Target, an aldolase from Alphaproteobacteria (possibly one domain of it): MPNKKLSTTHEVNHALMTELEFKAVARRNKLLGYWLGDMMGLDEAAAEDYAIQVVYSDLEEPGDEDVIRKVMADIGENNLDVSEENIRQELDHLIRVARGQIEDESQ

Starting binder, a nanobody, numbered like the target by simple position along the chain: EVQLVESGGGLVQAGGSLRLSCAASGSTSNIAIMGWYRQAPGKQRVVVASILNDGSTKYSNSVKGRFTISRDNAKNTVYLQMNSLKPEDTAVYYCWLLNRDEDFYWGQGTQVTVSS

Backbone model:
């Protein structure tokens, strides 16, 4: 629960967008983890654990470099036919999916 | 809902140490990741350290080797041991957590002030 006191409409909107965007990026990374986990043949529990690891990889720095680095290493270790360009395109797709899911959940 | 209560902040001289604590209460069965971020005056929030429920840790480059994060999963409590403190570490430190539904929670923060 956000506990901050907000004093203006602008401050409220900015705080809400930042929180929702952080959640959207985390959700996008979880979705990416499930997408790759399926390609790796992981069962449901292992896929969830993998997806959480993908989320965790991207928490420290702005931008997508850390998550891309992590998943490209995993792709190589699992001999998947997925390029870095494929990952960047999938991230662009999944952020839109994530935002939509979060918007629906907020209703 | 989850509530986070930080403690352990204060004023310390450069080179000193502090230990921050943060206890989570409420709906805590679904916690995946806990951590700390900080916000210095006039700057954006930056993640300091985080810890996954399996004990894996990550640190920002500015604190590696000086700070240690740990957690007690039975108490849903995360700790930040801060050693070799520098004036640049002066900030409000916020505990945060992320659950398995990507819900993000943070506390009200605790002030850490490092004097030279």
């Amino acid at each position: 629960m956000p506990n901050k006191k907000l004093s203006t409409t602008h401050e409220v909107n900015h705080a809400l967008m930042t929180e929702l965007e952080f959640k959207a990026v985390a959700r996008r990374n979880k979705l990416l983890g499930y997408w790759l986990g399926d390609m790796m043949g992981l069962d449901e529990a292992a896929a969830e654990d993998y997806a959480i690891q993908v989320v965790y990889s991207d928490l420290e720095e702005p931008g997508d470099e850390d998550v891309i680095r992590k998943v490209m290493a995993d792709i190589g270790e699992n001999n998947l036919d997925v390029s870095e360009e494929n990952i960047r395109q999938e991230l662009d797709h999944l952020i839109r999916v994530a935002r939509g899911q979060i918007e629906d959940e907020s209703q | 809902e989850v509530q986070l209560v930080e403690s352990g902040g204060g004023l310390v001289q450069a080179g000193g140490s502090l230990r921050l604590s943060c206890a989570a209460s409420g709906s805590t069965s679904n916690i995946a990741i806990m951590g700390w971020y900080r916000q210095a005056p006039g700057k954006q929030r930056v993640v300091v350290a985080s810890i996954l429920n399996d004990g894996s840790t990550k640190y920002s480059n500015s604190v590696k080797g000086r700070f240690t994060i740990s957690r007690d999963n039975a108490k849903n409590t995360v700790y930040l041991q801060m050693n070799s403190l520098k004036p640049e570490d002066t900030a409000v430190y916020y505990c945060w957590l992320l659950n398995r539904d990507e819900d993000f929670y943070w506390g009200q923060g605790t002030q850490v002030t490092v004097s030279s």

Every structure, contact and change in binding below is computed; none has been measured.

## Mutant 1: K58F

The edit swaps a lysine in CDR2 for phenylalanine. In the parent sequence, here the starting binder, Lys58 hydrogen-bonds through its backbone to the target's Tyr56, and its side chain lies against Tyr56 and Glu60.

Engineered into the parent sequence, K58F is predicted to loosen binding to the target by a wide margin, so the parent stays as it is. The model finds no placement for the mutant that it trusts, so there are no new contacts to read. A likely reason is charge: lysine is positive and suits the acidic Glu60, while phenylalanine offers only a neutral ring.

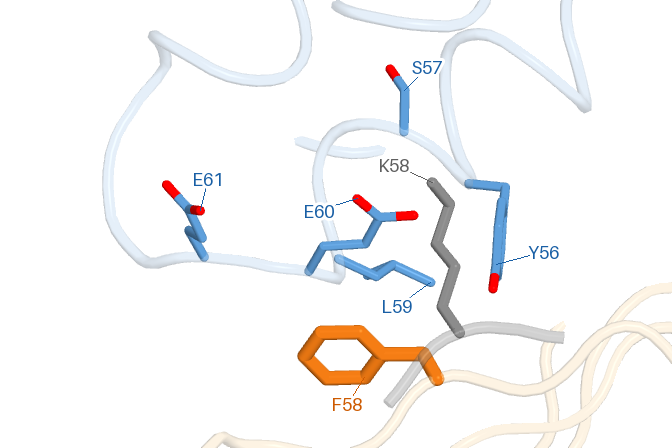
K58F in close-up, with the old side chain in gray, the new one in orange, and the target's Tyr56, Leu59 and Glu60 among the residues in blue. Here and below, any dashes link polar atoms that lie close in one sampled model; the description keeps to bonds found in a majority of the models.

## Mutant 2: L98F

This edit enlarges a hydrophobic residue in CDR3. Leu98 of the binder only grazes the target's Ala26 and Val55.

The consequence of L98F for complex formation with the target is a predicted loss, and the parent sequence is unchanged. Phe98 itself gains contact, resting on the target's Ile52 and Val55, and the binder's Arg100 picks up a salt bridge with Asp49. Elsewhere, Ser50 and Lys58 both lose their backbone hydrogen bonds to Tyr56, and Glu102 no longer touches Ala26. Perhaps the bulkier ring earns its own contacts at the expense of those around it.

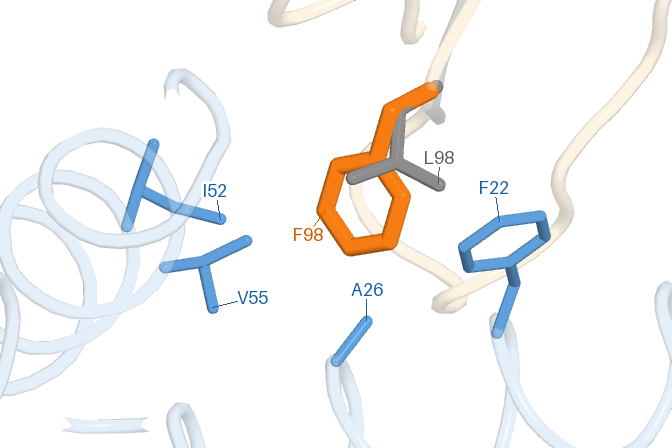
L98F in close-up, with the target's Phe22, Ala26, Ile52 and Val55.

## Mutant 3: K58M/W96F

Two edits arrive together. Lys58 has the contacts already described, with Tyr56 and Glu60. Trp96, in CDR3, lies against the target's Leu59 and becomes a smaller aromatic, phenylalanine.

What K58M/W96F does, basically, is reduce binding, and the predicted drop is large. The parent sequence carries on. Neither new residue has a placement the model trusts. Methionine removes the positive charge near Glu60, which may hurt, but this mutant alone cannot divide the loss between its two edits.

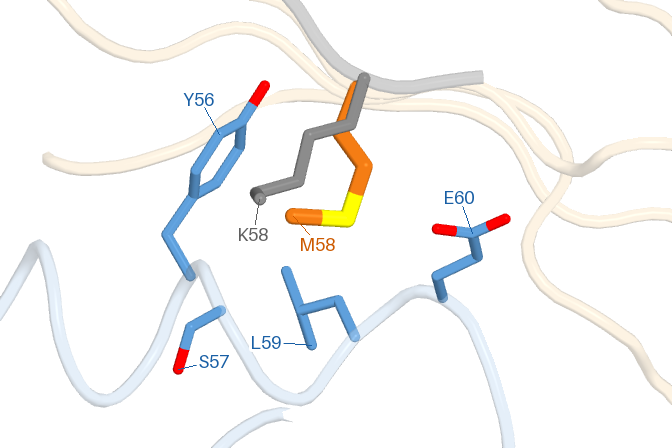
K58M in close-up, from the mutant K58M/W96F, with the target's Tyr56, Leu59 and Glu60.

## Mutant 4: L52F/K58V

Both edits fall in CDR2. Leu52 packs against the target's Tyr56; Lys58 bonds to Tyr56 through its backbone and also leans on Glu60.

Engineered into the parent sequence, L52F/K58V is predicted to loosen binding to the target greatly, and neither edit is kept. The binder settles in a shifted position. Phe52 now covers Ile52 as well as Tyr56, but Val58 touches only Tyr56. The binder's Ile33 trades Leu59 for Ile52. Ser50 now bonds to Tyr56 through its side chain instead of its backbone, and Ser56 loses its backbone bond to the same tyrosine. Losing the lysine's charge beside Glu60 may contribute, though the edits are not separated here.

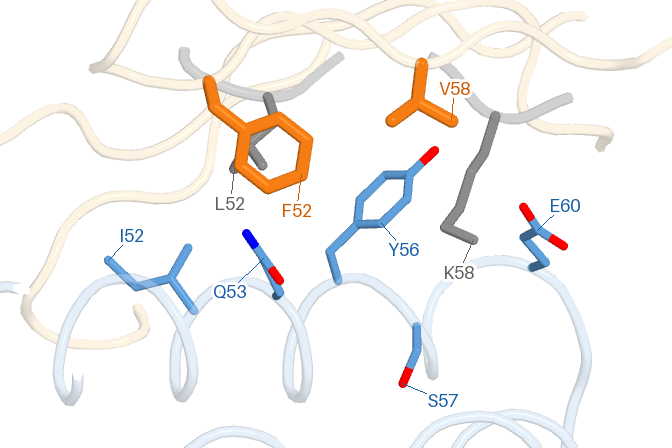
L52F/K58V in close-up, with the target's Ile52, Gln53, Tyr56 and Glu60.

## Mutant 5: E102Y

Glu102 sits in CDR3 over a basic patch of the target. It forms salt bridges with Arg27 and Lys30, and also packs on Lys23 and Ala26. The edit puts tyrosine there.

For complex formation with the target, the consequence of E102Y is a predicted loss, and the glutamate remains. Tyr102 finds new partners in a shifted pose: it packs on Lys30, Ile52 and Val55, and its side chain hydrogen-bonds to the backbone of Glu48 and Ile52. However, both of the glutamate's salt bridges are gone, and so is the one between the binder's Asp103 and Lys23. A neutral side chain probably cannot replace a negative one among these lysines and arginines.

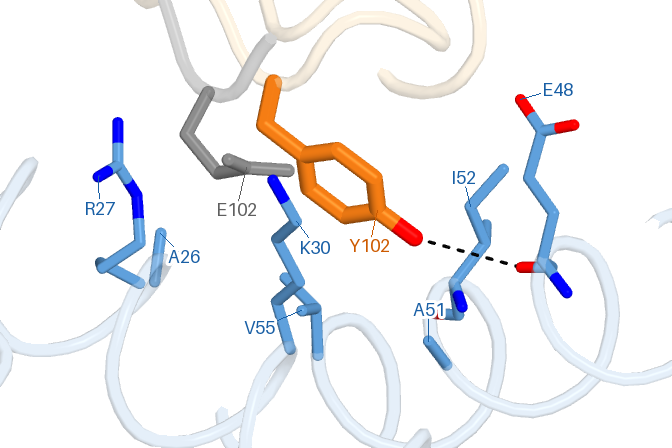
E102Y in close-up, with the target's Arg27, Lys30, Glu48, Ile52 and Val55 among the residues drawn.

## Mutant 6: I33W/E102D

Ile33, in CDR1, packs on the target's Tyr56 and Leu59 and becomes tryptophan. Glu102, with its salt bridges to Arg27 and Lys30, becomes aspartate, which keeps the negative charge on a shorter side chain.

What I33W/E102D does, basically, is reduce binding, again with a large predicted drop. The parent sequence stands. The model settles on no reliable position for either new residue. The tryptophan may be too bulky, or the aspartate too short to reach both basic partners; the pair gives no way to tell.

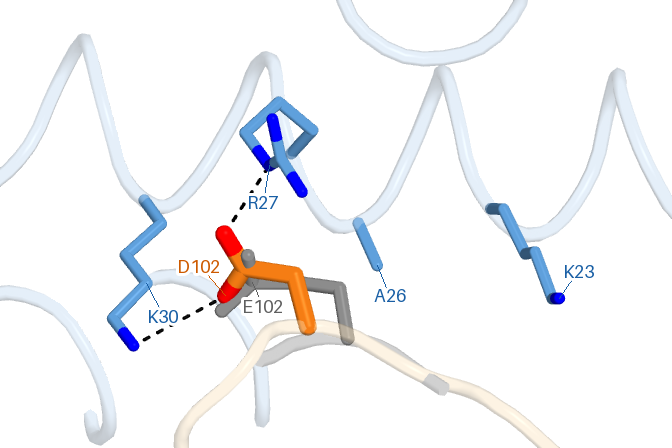
E102D in close-up, from the mutant I33W/E102D, with the target's Lys23, Ala26, Arg27 and Lys30.

## Mutant 7: D103W

Asp103, in CDR3, makes a salt bridge with the target's Lys23. The edit replaces this small acid with a large aromatic.

Engineered into the parent sequence, D103W is predicted to loosen binding to the target, and it is not carried forward. Trp103 holds no lasting contact with the target. There are gains elsewhere, including a salt bridge from the binder's Lys64 to Glu60, but Arg100 loses its salt bridge with Glu48 and Ser50 its backbone bond to Tyr56. The simplest inference is that Lys23 wants a negative partner, which tryptophan is not.

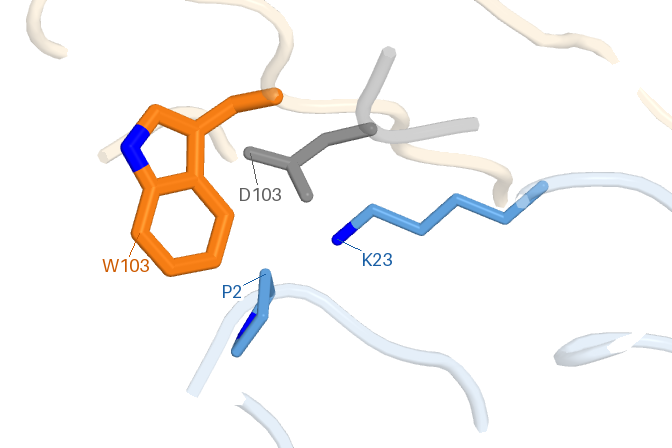
D103W in close-up, with the target's Pro2 and Lys23.

## Mutant 8: S50W

Ser50 lies in CDR2 and hydrogen-bonds to the target's Tyr56 through its backbone. The edit puts the largest of the natural side chains in place of one of the smallest.

The consequence of S50W for complex formation with the target is a large predicted loss, so the serine stays. The model offers no dependable placement, and hence no new contacts. Sheer size is the likely problem: Ser50 sits close to Tyr56, where a tryptophan may not fit.

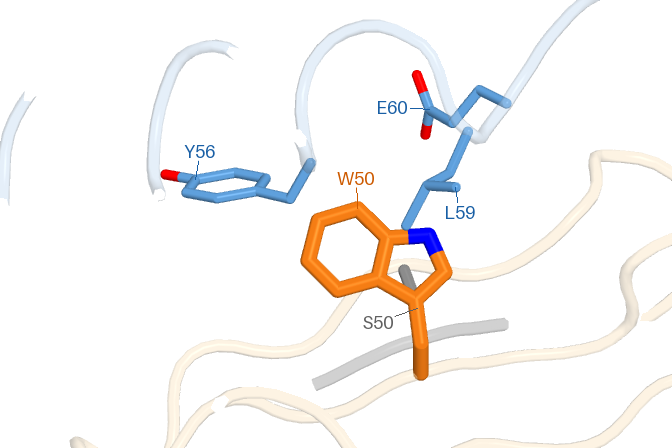
S50W in close-up, with the target's Tyr56, Leu59 and Glu60.

## Mutant 9: K58R/F104L

Lys58 becomes arginine, which keeps the positive charge. Phe104, in CDR3, packs on the target's Phe22 and becomes leucine, still hydrophobic but no longer aromatic.

What K58R/F104L does, basically, is reduce binding, according to the prediction, and the parent sequence continues without it. Arg58 keeps every contact the lysine had and adds a salt bridge with Glu60. Leu104 still touches Phe22 and reaches Lys23 too, while Arg100 gains a salt bridge with Asp49. On paper these are improvements, so the contacts do not explain the result. The pose does shift, and the two edits cannot be judged apart.

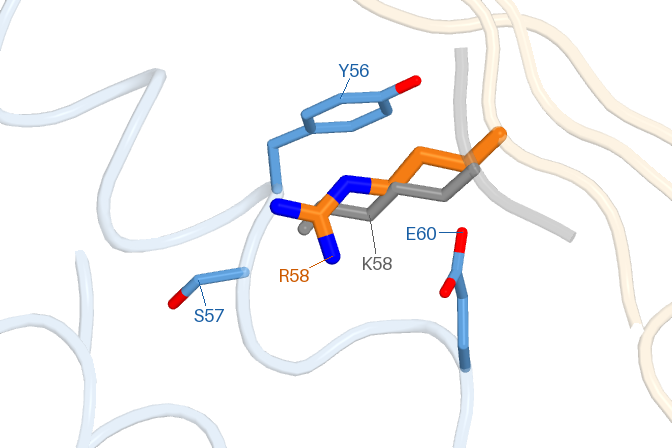
K58R in close-up, from the mutant K58R/F104L, with the target's Tyr56, Ser57 and Glu60.

## Mutant 10: L52D

Leu52 of CDR2 packs on the target's Tyr56. This edit makes it a short, negatively charged aspartate.

Engineered into the parent sequence, L52D is predicted to loosen binding to the target, and the leucine is retained. Asp52 does no more than brush Gln53. The pose shifts much as it does with L52F/K58V: Ile33 moves from Leu59 to Ile52, Ser50 bonds to Tyr56 by its side chain rather than its backbone, and Ser56 loses its backbone bond. A charged group is a poor substitute for a greasy one against an aromatic ring, which may account for the loss.

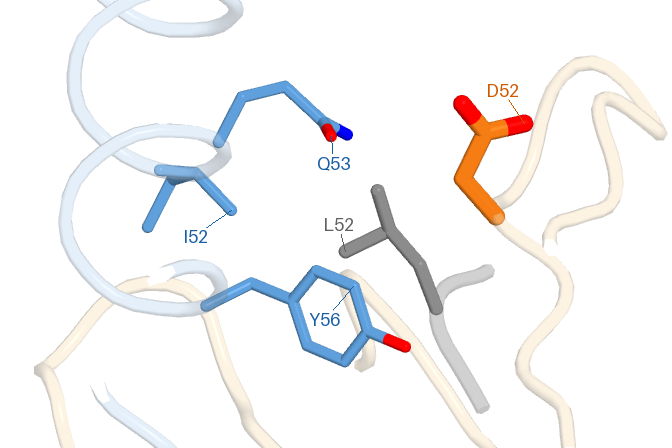
L52D in close-up, with the target's Ile52, Gln53 and Tyr56.

## Mutant 11: K58M

This edit isolates half of an earlier pair. Lys58 again starts with its backbone bond to the target's Tyr56 and its packing on Tyr56 and Glu60.

The consequence of K58M for complex formation with the target is a large predicted loss, and the parent sequence is kept. As in the double mutant, Met58 has no trustworthy placement. K58M is therefore enough to cause a large predicted drop without W96F, whose own effect stays unknown. Methionine is about as long as lysine but uncharged, which again points to the charge.

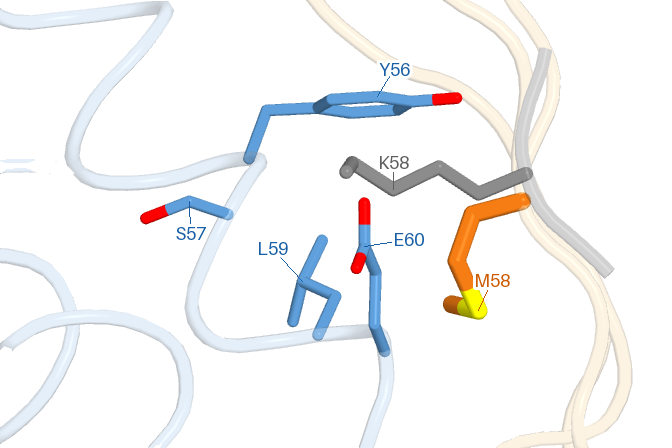
K58M in close-up, with the target's Tyr56, Ser57, Leu59 and Glu60.

## Mutant 12: D103N

Asp103 pairs with the target's Lys23 through a salt bridge. Asparagine has nearly the same shape but no charge.

What D103N does, basically, is reduce binding, by the model's estimate, and the aspartate stays. Asn103 still reaches Lys23, now with a hydrogen bond in place of the salt bridge. Since size hardly changes, the missing negative charge is the likeliest cause, in keeping with D103W.

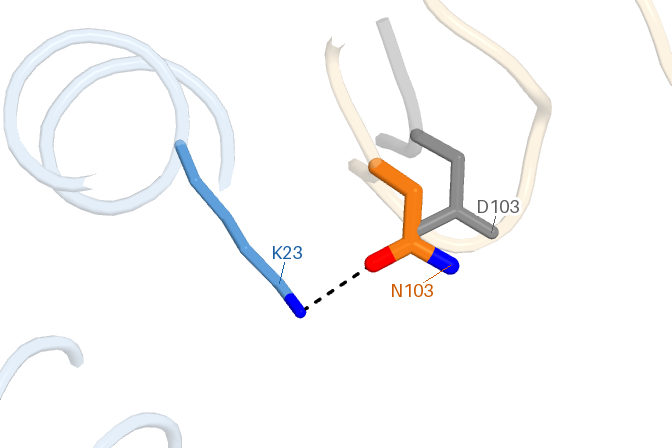
D103N in close-up, with the target's Lys23.

## Mutant 13: R100W

Arg100 belongs to CDR3. Its backbone hydrogen-bonds to the target's Lys30, while its side chain forms a salt bridge with Glu48 and packs on Ile52. The edit is to tryptophan.

Engineered into the parent sequence, R100W is predicted to loosen binding to the target, and it is dropped. Trp100 keeps the backbone bond to Lys30 and packs on Glu48 and Ile52, but the salt bridge is gone. The broad, stiff ring may also fit poorly here; the contacts alone do not settle which matters.

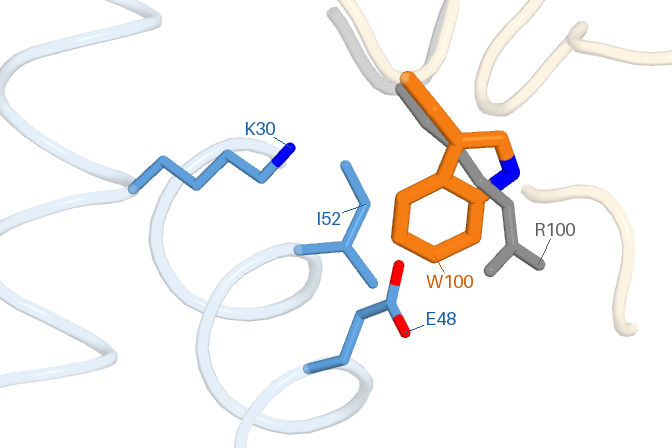
R100W in close-up, with the target's Lys30, Glu48 and Ile52.

## Mutant 14: K58V

Here the other earlier pair is split. Lys58, with its contacts to the target's Tyr56 and Glu60, becomes valine, which is short and uncharged.

The consequence of K58V for complex formation with the target is a large predicted loss, and the parent sequence remains. No confident position emerges for Val58. The edit is thus costly even without L52F. Like phenylalanine and methionine, valine brings no positive charge to Glu60.

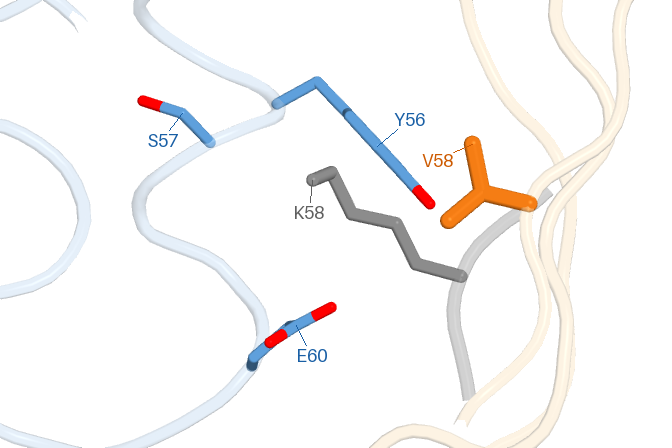
K58V in close-up, with the target's Tyr56, Ser57 and Glu60.

## Mutant 15: L52V

Leu52, which packs on the target's Tyr56, is trimmed to valine, a slightly smaller hydrophobic residue.

What L52V does, basically, is reduce binding, and the predicted fall is large. The leucine is kept. Val52 still packs on Tyr56, and no other contact is seen to change. The smaller side chain may fill the space less well, but the contacts do not explain so large a drop.

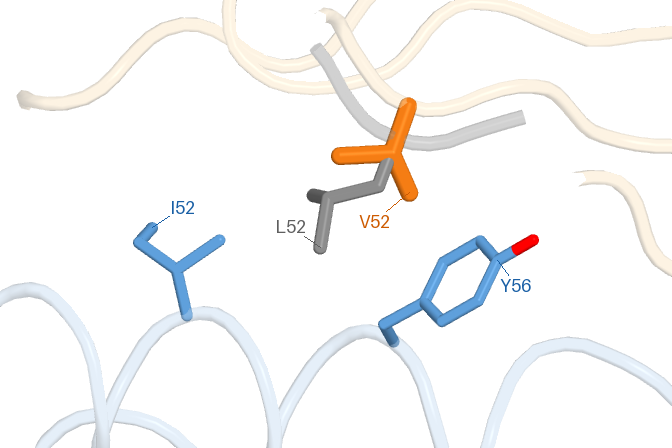
L52V in close-up, with the target's Ile52 and Tyr56.

## Mutant 16: I51D

Ile51 sits in CDR2 between two residues that face the target, yet it barely reaches Tyr56 itself. The edit makes it aspartate.

Engineered into the parent sequence, I51D is predicted to tighten binding to the target, and it becomes part of the new parent sequence. Asp51 has no steady contact of its own. The pose shifts: Ser50 bonds to Tyr56 through its side chain and packs on it, and Asn53 hydrogen-bonds to the backbone of Asp49. Ile33 leaves Leu59, and Ser50 and Ser56 lose their backbone bonds to Tyr56. L52D brings a similar shift with a predicted loss, so the contacts do not explain this gain.

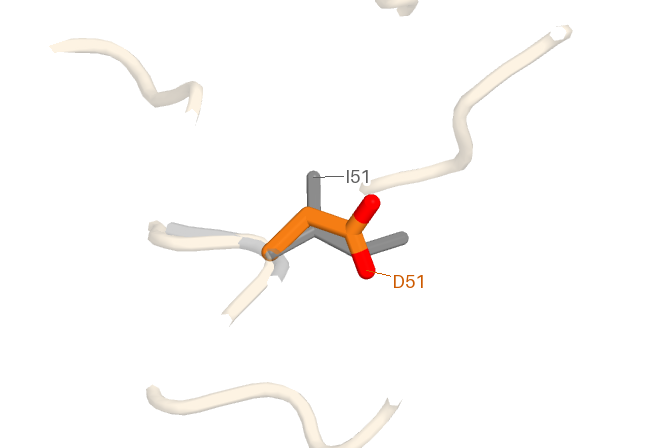
I51D in close-up, with the old binder laid onto the new pose and no target residue near enough to be drawn.

## Mutant 17: K58F

The first edit returns, now in the parent sequence carrying Asp51. In this pose Lys58 makes a salt bridge with the target's Glu60.

The consequence of K58F for complex formation with the target is a predicted loss, and Lys58 stays. Phe58 packs on Glu60, as does the binder's Val47, but the salt bridge is gone. Packing a neutral ring on an acid probably does not repay the lost charge pairing.

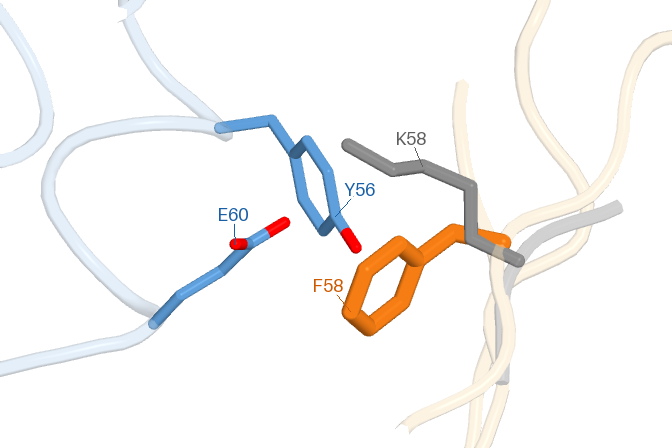
K58F in close-up, in the parent sequence carrying Asp51, with the target's Tyr56 and Glu60.

## Mutant 18: N53R

Asn53, in CDR2, hydrogen-bonds to the target's Gln53 and to the backbone of Asp49. The edit gives it a longer, positively charged side chain.

What N53R does, basically, is boost binding, in the model's estimate, and the edit joins the parent sequence. Arg53 gives up both hydrogen bonds and packs on Ile52. In the shifted pose, the binder's Leu52 also covers Ile52 and Gln53, and Arg45 touches Met1. In exchange, Ser50 loses its hydrogen bond to Tyr56, Trp96 its packing there, and Leu98 its contact with Val55. The arginine's length and its charge, near the acidic Glu48 and Asp49, may both help.

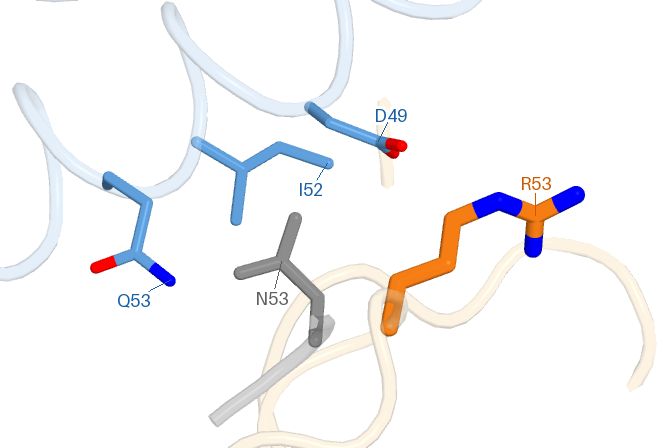
N53R in close-up, with the target's Asp49, Ile52 and Gln53.

## Mutant 19: R100M/F104Q

Two CDR3 edits come together. Arg100 bonds to the target's Lys30 through its backbone and forms a salt bridge with Glu48; it becomes methionine. Phe104 packs on Met1, Pro2 and Phe22, and becomes glutamine.

Engineered into the parent sequence, R100M/F104Q is predicted to tighten binding to the target, and both edits are kept. Met100 retains the backbone bond and packs on Glu48 and Ile52. Gln104 touches only Phe22, which Leu98 now joins. The binder's Arg53 takes over the salt bridge with Glu48, perhaps because Arg100 no longer competes for it. One blemish is that Asp54 now lies near Asp49, a like charge. Neither edit can be credited alone.

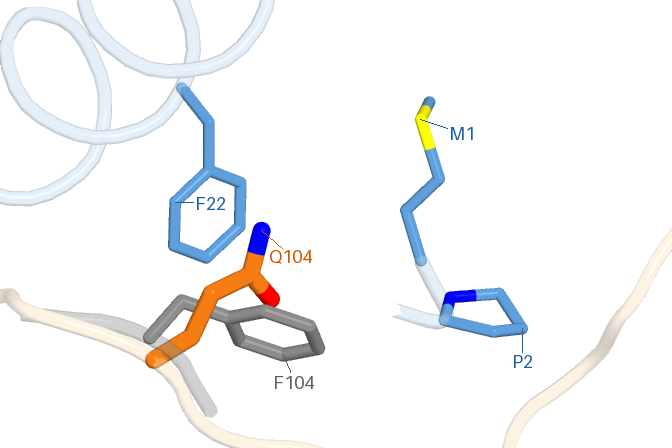
F104Q in close-up, from the mutant R100M/F104Q, with the target's Met1, Pro2 and Phe22.

## The best design

The last mutant is the overall best. It carries I51D, N53R, R100M and F104Q, and its predicted binding is far better than that of the starting binder, with a confidently modelled interface.

Final sequence: EVQLVESGGGLVQAGGSLRLSCAASGSTSNIAIMGWYRQAPGKQRVVVASDLRDGSTKYSNSVKGRFTISRDNAKNTVYLQMNSLKPEDTAVYYCWLLNMDEDQYWGQGTQVTVSS

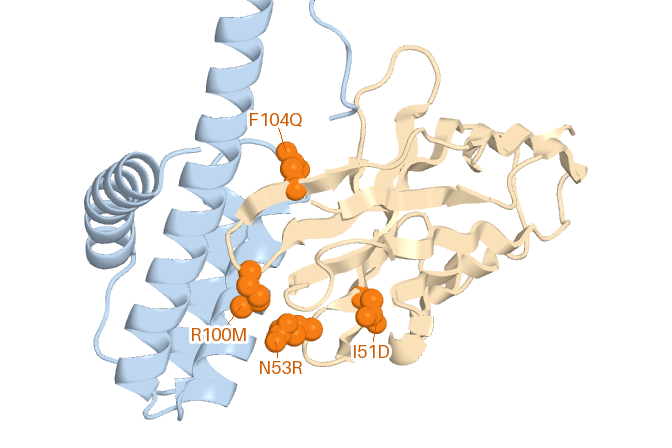
The whole final complex, with the target in pale blue, the binder in pale orange, and the side chains that differ from the start as orange spheres.

## What this target wants from a binder

The predictions favor matching charge to charge at both ends of the site. The target's Lys23, Arg27 and Lys30 call for acids: Glu102 and Asp103 serve them, and neutral replacements at either position are predicted to lose. Shortening Glu102 to aspartate is untested on its own. At the acidic end, Lys58 suits the region of Glu60, and phenylalanine, methionine and valine all fare worse there. Arginine at 58 remains unresolved, because it was tried only alongside F104L. Arg53 is favored near Glu48 and Asp49.

Between these ends, the target's Ile52, Tyr56 and Leu59 want hydrophobic cover from Ile33, Leu52 and Trp96. Leu52 looks particularly sensitive, since valine and aspartate both cost binding in the model. Position 50 favors a small residue, and Leu98 is preferred to phenylalanine.

Position 100 accepts methionine in the best design, but tryptophan is predicted to lose in the starting one. Glutamine is tolerated at 104, though only seen together with that methionine. Asp51 helps in the prediction without touching the target, for reasons the contacts leave open.

What the predictions advise against is neutral residues where the target is charged, and tryptophan at 50, 100 or 103. They also warn against judging an edit by its own new contacts, since several mutants gain some and still lose predicted binding.